# Mutating a nanobody against a bacterial ABM domain protein

The starting design was a 122-residue nanobody (VHH) with no dependable position on its target, a bacterial ABM domain-containing protein. All structures and outcomes here come from computer prediction, and none has been tested in the lab.

Target: MFLVKRICKTKRENLWEVASLLNKICGEYEDKGRSEATIYISGFSTPAKEYSVTAEWKQESLKPLEFKDVPSQIKSKLSSKLMSMIDFYEIEFHEIVTGEKLAQRNL

Starting nanobody: QVQLVESGGGSVQAGGSLRLSCAASGSNIRSFPMGWYRQAPGKQRELVAAIFPVGYTKYADFVKGRFTISRDNAKNTVYLQMNSLKPEDTAVYYCKAAMDFDGDLEYPDSYWGQGTQVTVSS

The predicted pose of the binder on its target:
Amino acid sequence: MFLVKRICKTKRENLWEVASLLNKICGEYEDKGRSEATIYISGFSTPAKEYSVTAEWKQESLKPLEFKDVPSQIKSKLSSKLMSMIDFYEIEFHEIVTGEKLAQRNL
Amino acid sequence: QVQLVESGGGSVQAGGSLRLSCAASGSNIRSFPMGWYRQAPGKQRELVAAIFPVGYTKYADFVKGRFTISRDNAKNTVYLQMNSLKPEDTAVYYCKAAMDFDGDLEYPDSYWGQGTQVTVSS
Repeated sequence: MFLVKRICKTKRENLWEVASLLNKICGEYEDKGRSEATIYISGFSTPAKEYSVTAEWKQESLKPLEFKDVPSQIKSKLSSKLMSMIDFYEIEFHEIVTGEKLAQRNL
Repeated sequence: QVQLVESGGGSVQAGGSLRLSCAASGSNIRSFPMGWYRQAPGKQRELVAAIFPVGYTKYADFVKGRFTISRDNAKNTVYLQMNSLKPEDTAVYYCKAAMDFDGDLEYPDSYWGQGTQVTVSS
């Protein structure tokens, strides 16, 4: 079990529109079977070094993305708009620590 | 801004070599599957090679043994070394960052460069 974080660093004035875009993008993935994402704003109402919007969800594995033949027109406007509004984009992967995993390692 | 910029395209004779570069800014490429695609006139864009965060690589059947994908995380750059080029390799080559880790959902949420032309003459 892994926690995945999609992190968008942006300017303060863009935080809520970026959050709205991430919510729509996450909704499309969830409609196709991805785990429900939770979306966070950091720096607007909370102390933070940088302004950011993070979407996070859980998944069973870190399987590599499969590259398949792509149609000649890639038409997702939500991702293009998101990328135009942000200063930095990162994905983080975290393995969730459980009692079972600790016991398997005699801990 | 997140940007991908391809370079290194050009014209070569059959049997020649080129090295394509894809420089990324506004994101660390070490976190994403990165790939090269190509598109010949009147054809669909097709995968050439991919490199994954853990170092796995994949190649299309038509390029296996001739092309090598690599990544320099310190320079935030992906390379495609193309050897033994053939006229049928003539296409625009695009760099792709698969910024959606859950690619099985077929969501077209990937970021593309503007492309670089490769022309191979007989």

Residues are numbered sequentially along each chain, without an antibody numbering scheme. Mutations were always in the nanobody, whose binding loops are CDR1, CDR2 and CDR3. Each mutant was made from, and compared with, the template: the best design up to that point.

Mutant 1. M34Y/Y56L/M99V/D100Y ranked lower than the start. It changed one residue each in CDR1 and CDR2, and in CDR3 it introduced a branched side chain and traded an acid for an aromatic ring. Neither design had a reliable placement, so contacts could not explain the drop.

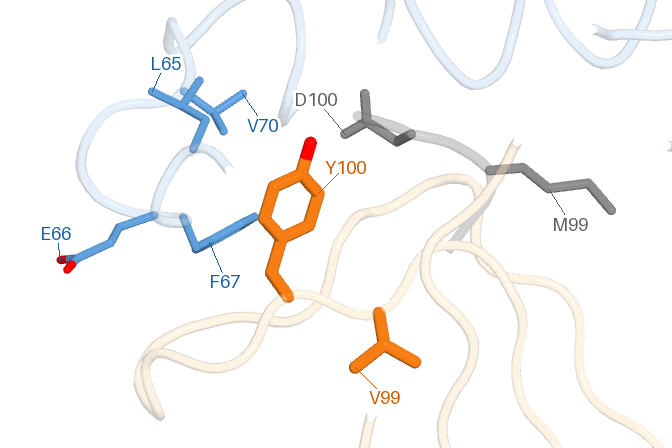
D100Y and M99V near target L65, E66, F67 and V70, with the old binder laid onto the new pose, old side chains in gray, new ones in orange and target residues in blue. Each close-up shows one of several predicted models, with close polar atoms joined by dashes; some don't hold up in repeat predictions, and the text doesn't count them.

Mutant 2. F32M/G35R/F52L/D109S also ranked lower. It removed aromatic rings from CDR1 and CDR2, put a large positive side chain in place of a CDR1 glycine and took an acid out of CDR3. The binding mode remained uncertain, and no single mutation could be blamed.

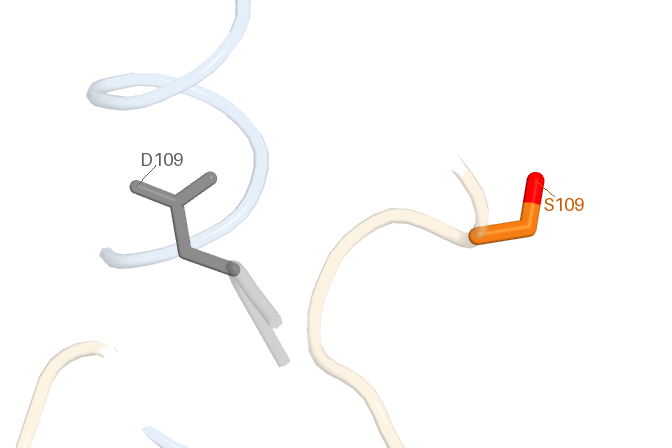
D109S, with the old binder laid onto the new pose and no target residue close enough to draw.

Mutant 3. S27G left the ranking about where it was. Glycine gives the CDR1 backbone more freedom, but that alone did not settle the nanobody on the target. The starting design stayed as the template.

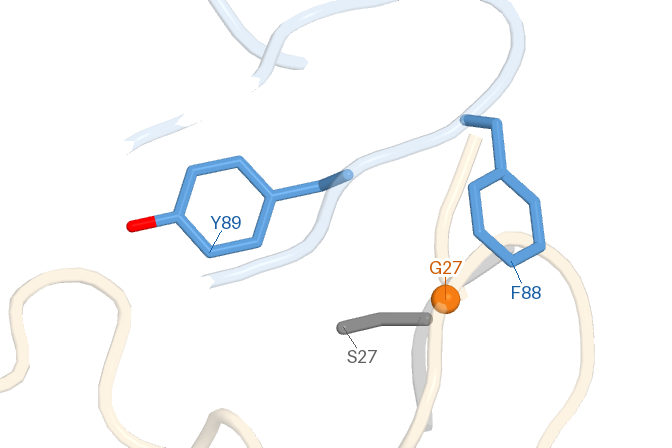
S27G with target F88 and Y89.

Mutant 4. With F52R, the design ranked lower. A flat, hydrophobic CDR2 side chain became long and positive. This suggested that phenylalanine suited the position better, although there was no trustworthy interface to show why.

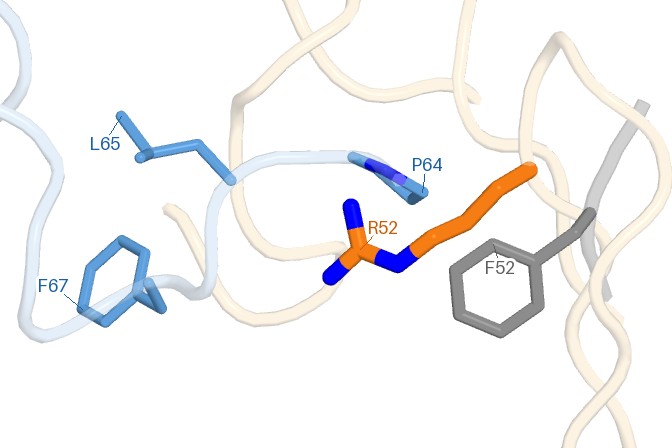
F52R with target P64, L65 and F67.

Mutant 5. S27G/S31G/Y111E ranked higher and became the template. The nanobody now had a credible pose, with its CDR1 glycines lying lightly against a target strand, G27 by F88 and G31 by I91. E111, in CDR3, made no consistent contact. Small, flexible residues may have helped CDR1 approach the strand, but S27G had done little by itself, and the other two mutations were not tested separately.

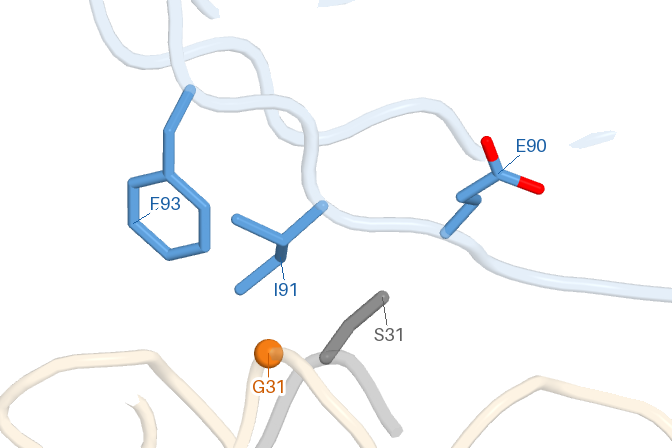
S31G with target E90, I91 and F93.

Mutant 6. G31L ranked lower. Where glycine had only grazed target I91, leucine pressed against target Y89, E90 and I91, and the nanobody moved. The extra bulk probably pushed CDR1 out of a better arrangement. More contact at one residue did not make a better interface.

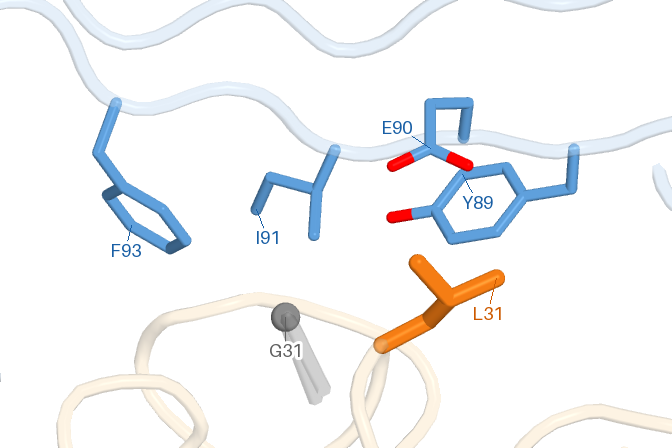
G31L with target Y89, E90, I91 and F93.

Mutant 7. P108A, in CDR3, led to a lower rank. The proline had only brushed S76 on a target helix, yet without it the pose became uncertain. So faint a contact hardly explains that result, and the proline may instead have been shaping this version of the loop.

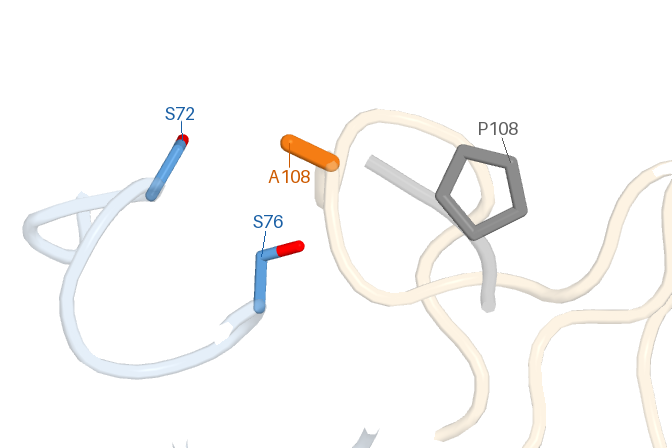
P108A near target S72 and S76, with the mutant laid onto the template's pose.

Mutant 8. G26L/F52K/P53Y/Y107Q ranked far lower, with no reliable placement. In the template, the nanobody's F52 had rested on target P64, while G26, P53 and Y107 had lightly touched target D87, F93 and the S72/S76 pair, respectively. Lysine is a poor substitute for a ring stacked on proline, which fits the earlier F52R result, but changes in any of the three loops could have contributed.

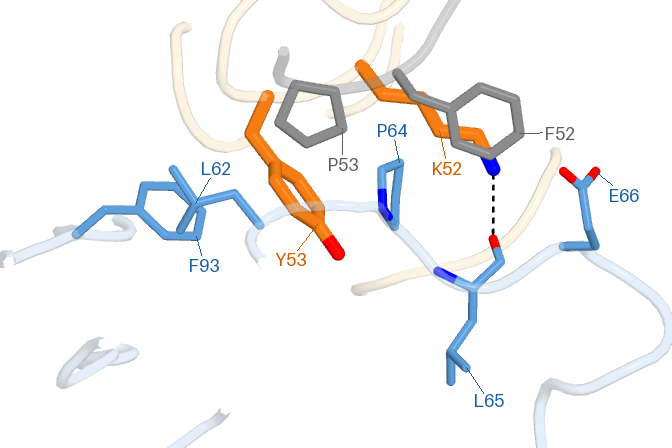
P53Y and F52K with target L62, P64, L65, E66 and F93.

Mutant 9. F32Y/F101L/L105I came out far lower, and the pose was lost. The nanobody's F32 had leaned on target Y89, its F101 had nestled against target P64, I91 and F93, and its L105 had no lasting contact. Though the swaps look conservative, an added hydroxyl in CDR1 or a missing ring in CDR3 could have spoiled a close hydrophobic fit.

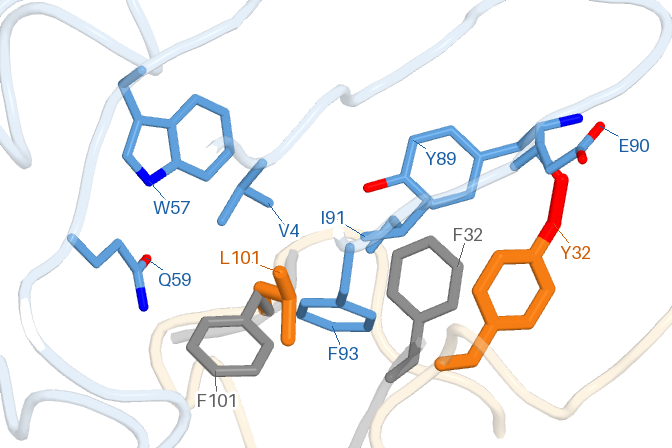
F101L and F32Y with target V4, W57, Q59, Y89, I91 and F93.

Mutant 10. P53K ranked far lower on its own. This CDR2 proline had sat at the edge of target F93, and the lysine version had no settled position. Proline probably offered both a restrained backbone and a compact nonpolar surface beside the target's ring, neither of which lysine provides.

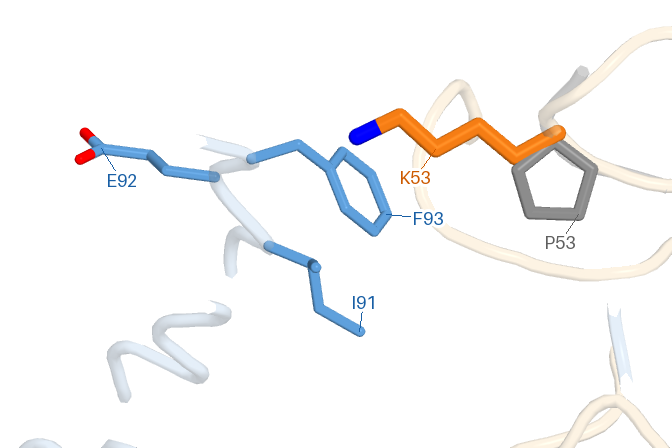
P53K near target I91, E92 and F93, with the mutant laid onto the template's pose.

Mutant 11. G27N/R30E/F32G, all in CDR1, ranked far lower and could not be placed reliably. The nanobody's R30 had formed a salt bridge with target E90, so glutamate risked turning attraction into repulsion. F32G also removed the ring lying on target Y89, and G27N added bulk beside target F88. Their effects could not be separated.

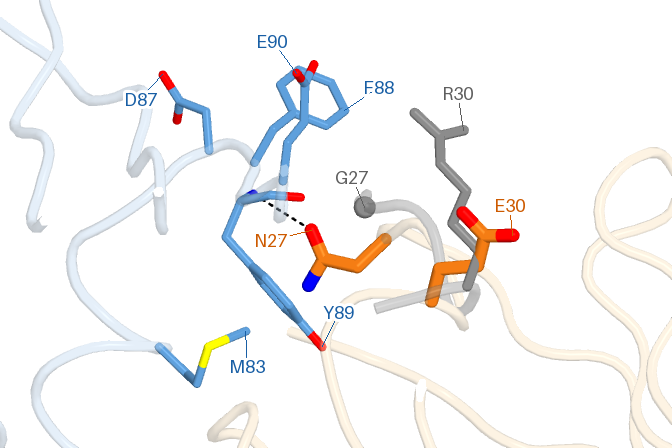
R30E and G27N with target M83, D87, F88, Y89 and E90.

Mutant 12. For D100A, the rank was far lower. This CDR3 aspartate had formed salt bridges with target R6 and R34 and had lain against target Y29. Alanine cannot pair with arginine, and the pose did not hold. Because the mutation came alone, it was good evidence that this positive patch favors an acid.

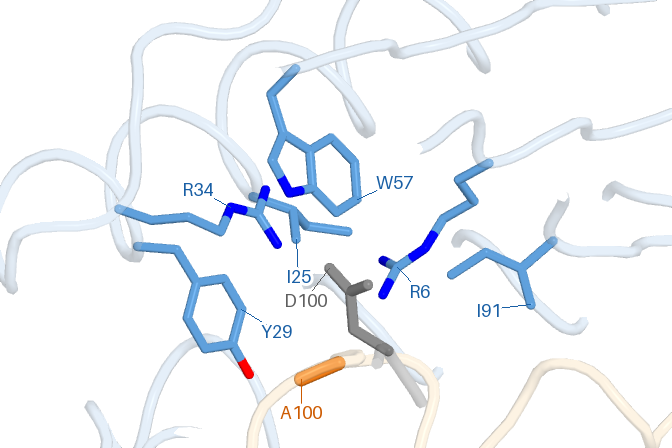
D100A with target R6, Y29, R34 and W57.

Mutant 13. N28D/P33A/Y107G/P108A ranked higher and was carried forward. The nanobody shifted, and its residue 28 went from skimming the target strand to resting on target F88 and making a backbone hydrogen bond with target Y89, despite the nearby like charge of target E90. The nanobody's G26 and framework Q1 gained backbone bonds to target Y89 and I86, respectively, and its M99 moved from target S79 to Y89. A33, like the proline before it, had no steady contact. G107 and A108 left target S72 and S76 for faint contacts with target K75 and with Y29 and V70, respectively. Better backbone pairing may have outweighed the loss of the salt bridges from the nanobody's R30 to target E90 and from its D100 to target R6. P108A had hurt alone, so its effect may depend on the accompanying mutations.

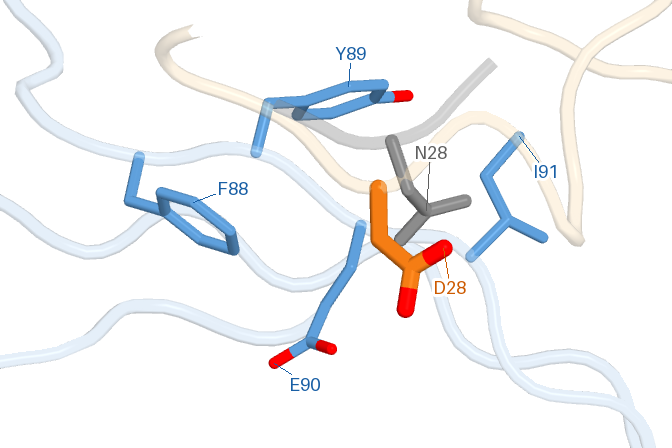
N28D with target F88, Y89, E90 and I91.

Mutant 14. G27R/F32Y/A108V ranked far lower, leaving the binding mode unclear. All three side chains grew where the nanobody lay near the target: G27 by target F88 and Y89, F32 against target Y89 and I91, and A108 by target Y29 and V70. Crowding was a plausible cause. F32Y had now appeared twice in much poorer mutants, though never alone.

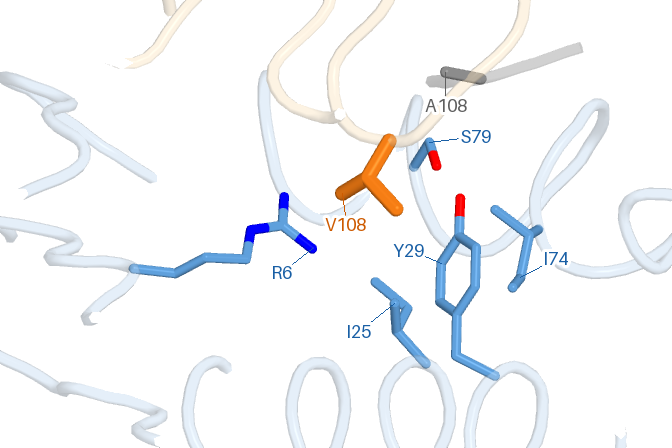
A108V near target R6, I25, Y29, I74 and S79, with the mutant laid onto the template's pose.

Mutant 15. G26V/G31S/F32K/P53L likewise fell far lower and had no dependable pose. Valine may have distorted the nanobody backbone that bonded to target Y89, while lysine put a charge where a ring had met target Y89 and I91. G31S added a side chain near target I91 and F93, and P53L replaced the proline now resting on target F93. Any of these could have mattered.

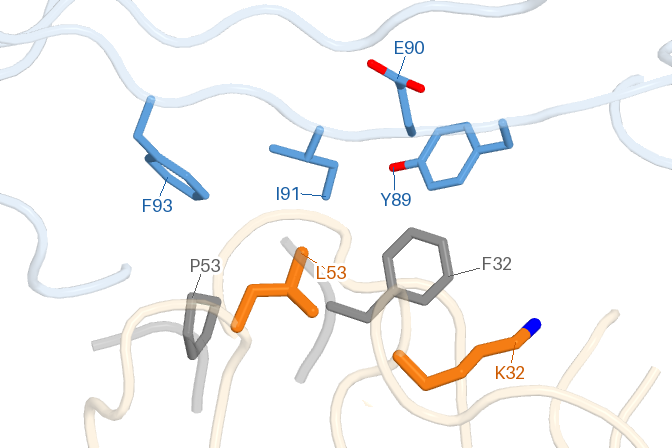
F32K and P53L with target Y89, E90, I91 and F93.

Mutant 16. D104G ranked higher and became the new template. The CDR3 position itself merely exchanged a glancing contact with target L65 for one with target E66. Elsewhere, the nanobody's D100 formed salt bridges with both target R6 and R34, and its V2 settled on target Y89, while its Y56 left target P64. Added flexibility, or the removal of an acid near target E66, may have let CDR3 seat itself better.

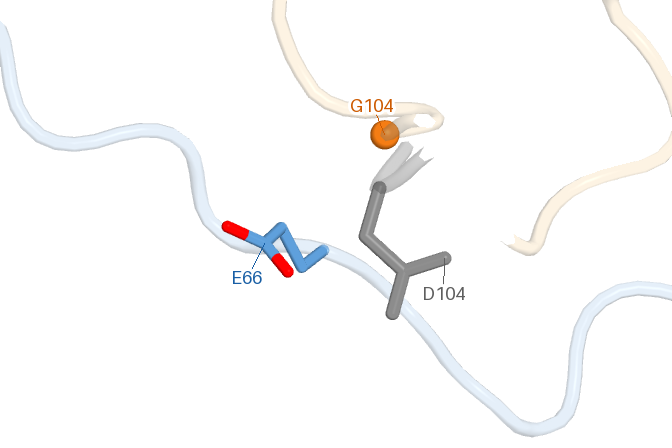
D104G with target E66.

Mutant 17. D28E/G31M/D102Y ranked far lower. The nanobody's D102 had made a salt bridge with target R34, hydrogen bonds with target W57 and Q59, and bonds to the target backbone from L65 to F67. Tyrosine lay against target Y29, R34, Q59 and L65 but kept none of that polar network. M31 pressed on target I91 and F93, and the pose shifted, as it had with G31L. E28 lost steady contact, and the nanobody's Q1, V2 and G26 lost their hold on target I86 and Y89. New nonpolar contacts apparently could not compensate for damage to both regions.

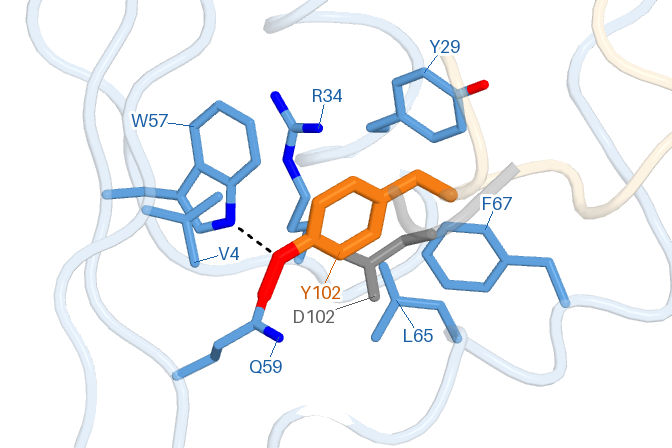
D102Y with target Y29, R34, W57, Q59, L65 and F67.

The best design overall was mutant 16, carrying S27G/N28D/S31G/P33A/D104G/Y107G/P108A/Y111E. It ranked far higher than the start, and its interface was predicted with moderate confidence.

Final nanobody: QVQLVESGGGSVQAGGSLRLSCAASGGDIRGFAMGWYRQAPGKQRELVAAIFPVGYTKYADFVKGRFTISRDNAKNTVYLQMNSLKPEDTAVYYCKAAMDFDGGLEGADSEWGQGTQVTVSS

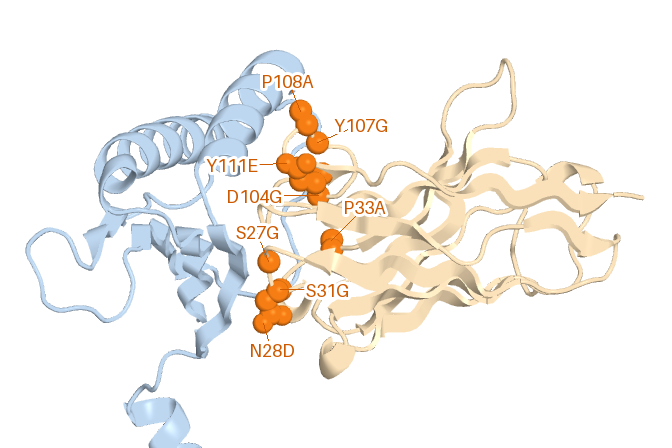
The final complex, with the target in pale blue, the nanobody in pale orange and side chains that differ from the start as orange spheres.

For this target, the predictions favor acidic CDR3 residues facing its arginines. The nanobody's D100 paired with target R6 and R34, and it had the most direct support from a single mutation. Its D102 joined target R34, W57, Q59 and the L65 to F67 loop, while its D109 met target R6, Y29 and S79. Outside CDR3, the nanobody's K58 paired with target E66.

The predictions also favor backbone pairing along the target's I86 to Y89 stretch, through the nanobody's Q1, G26, D28 and M99, with nonpolar side chains around it and beyond. The nanobody's V2 and F32 lay on target Y89, F52 on target P64, P53 on target F93 and V54 on target L62, and its F101 reached a patch that included target V4, P64 and F93. Glycine suited nanobody positions 31 and 104. The changes to avoid are bulk at 31, a positive charge at 52 or 53 and loss of the acid at 100. On weaker evidence from combined mutations, it is also best to keep D102, the phenylalanines at 32 and 101, and the glycines at 26 and 27.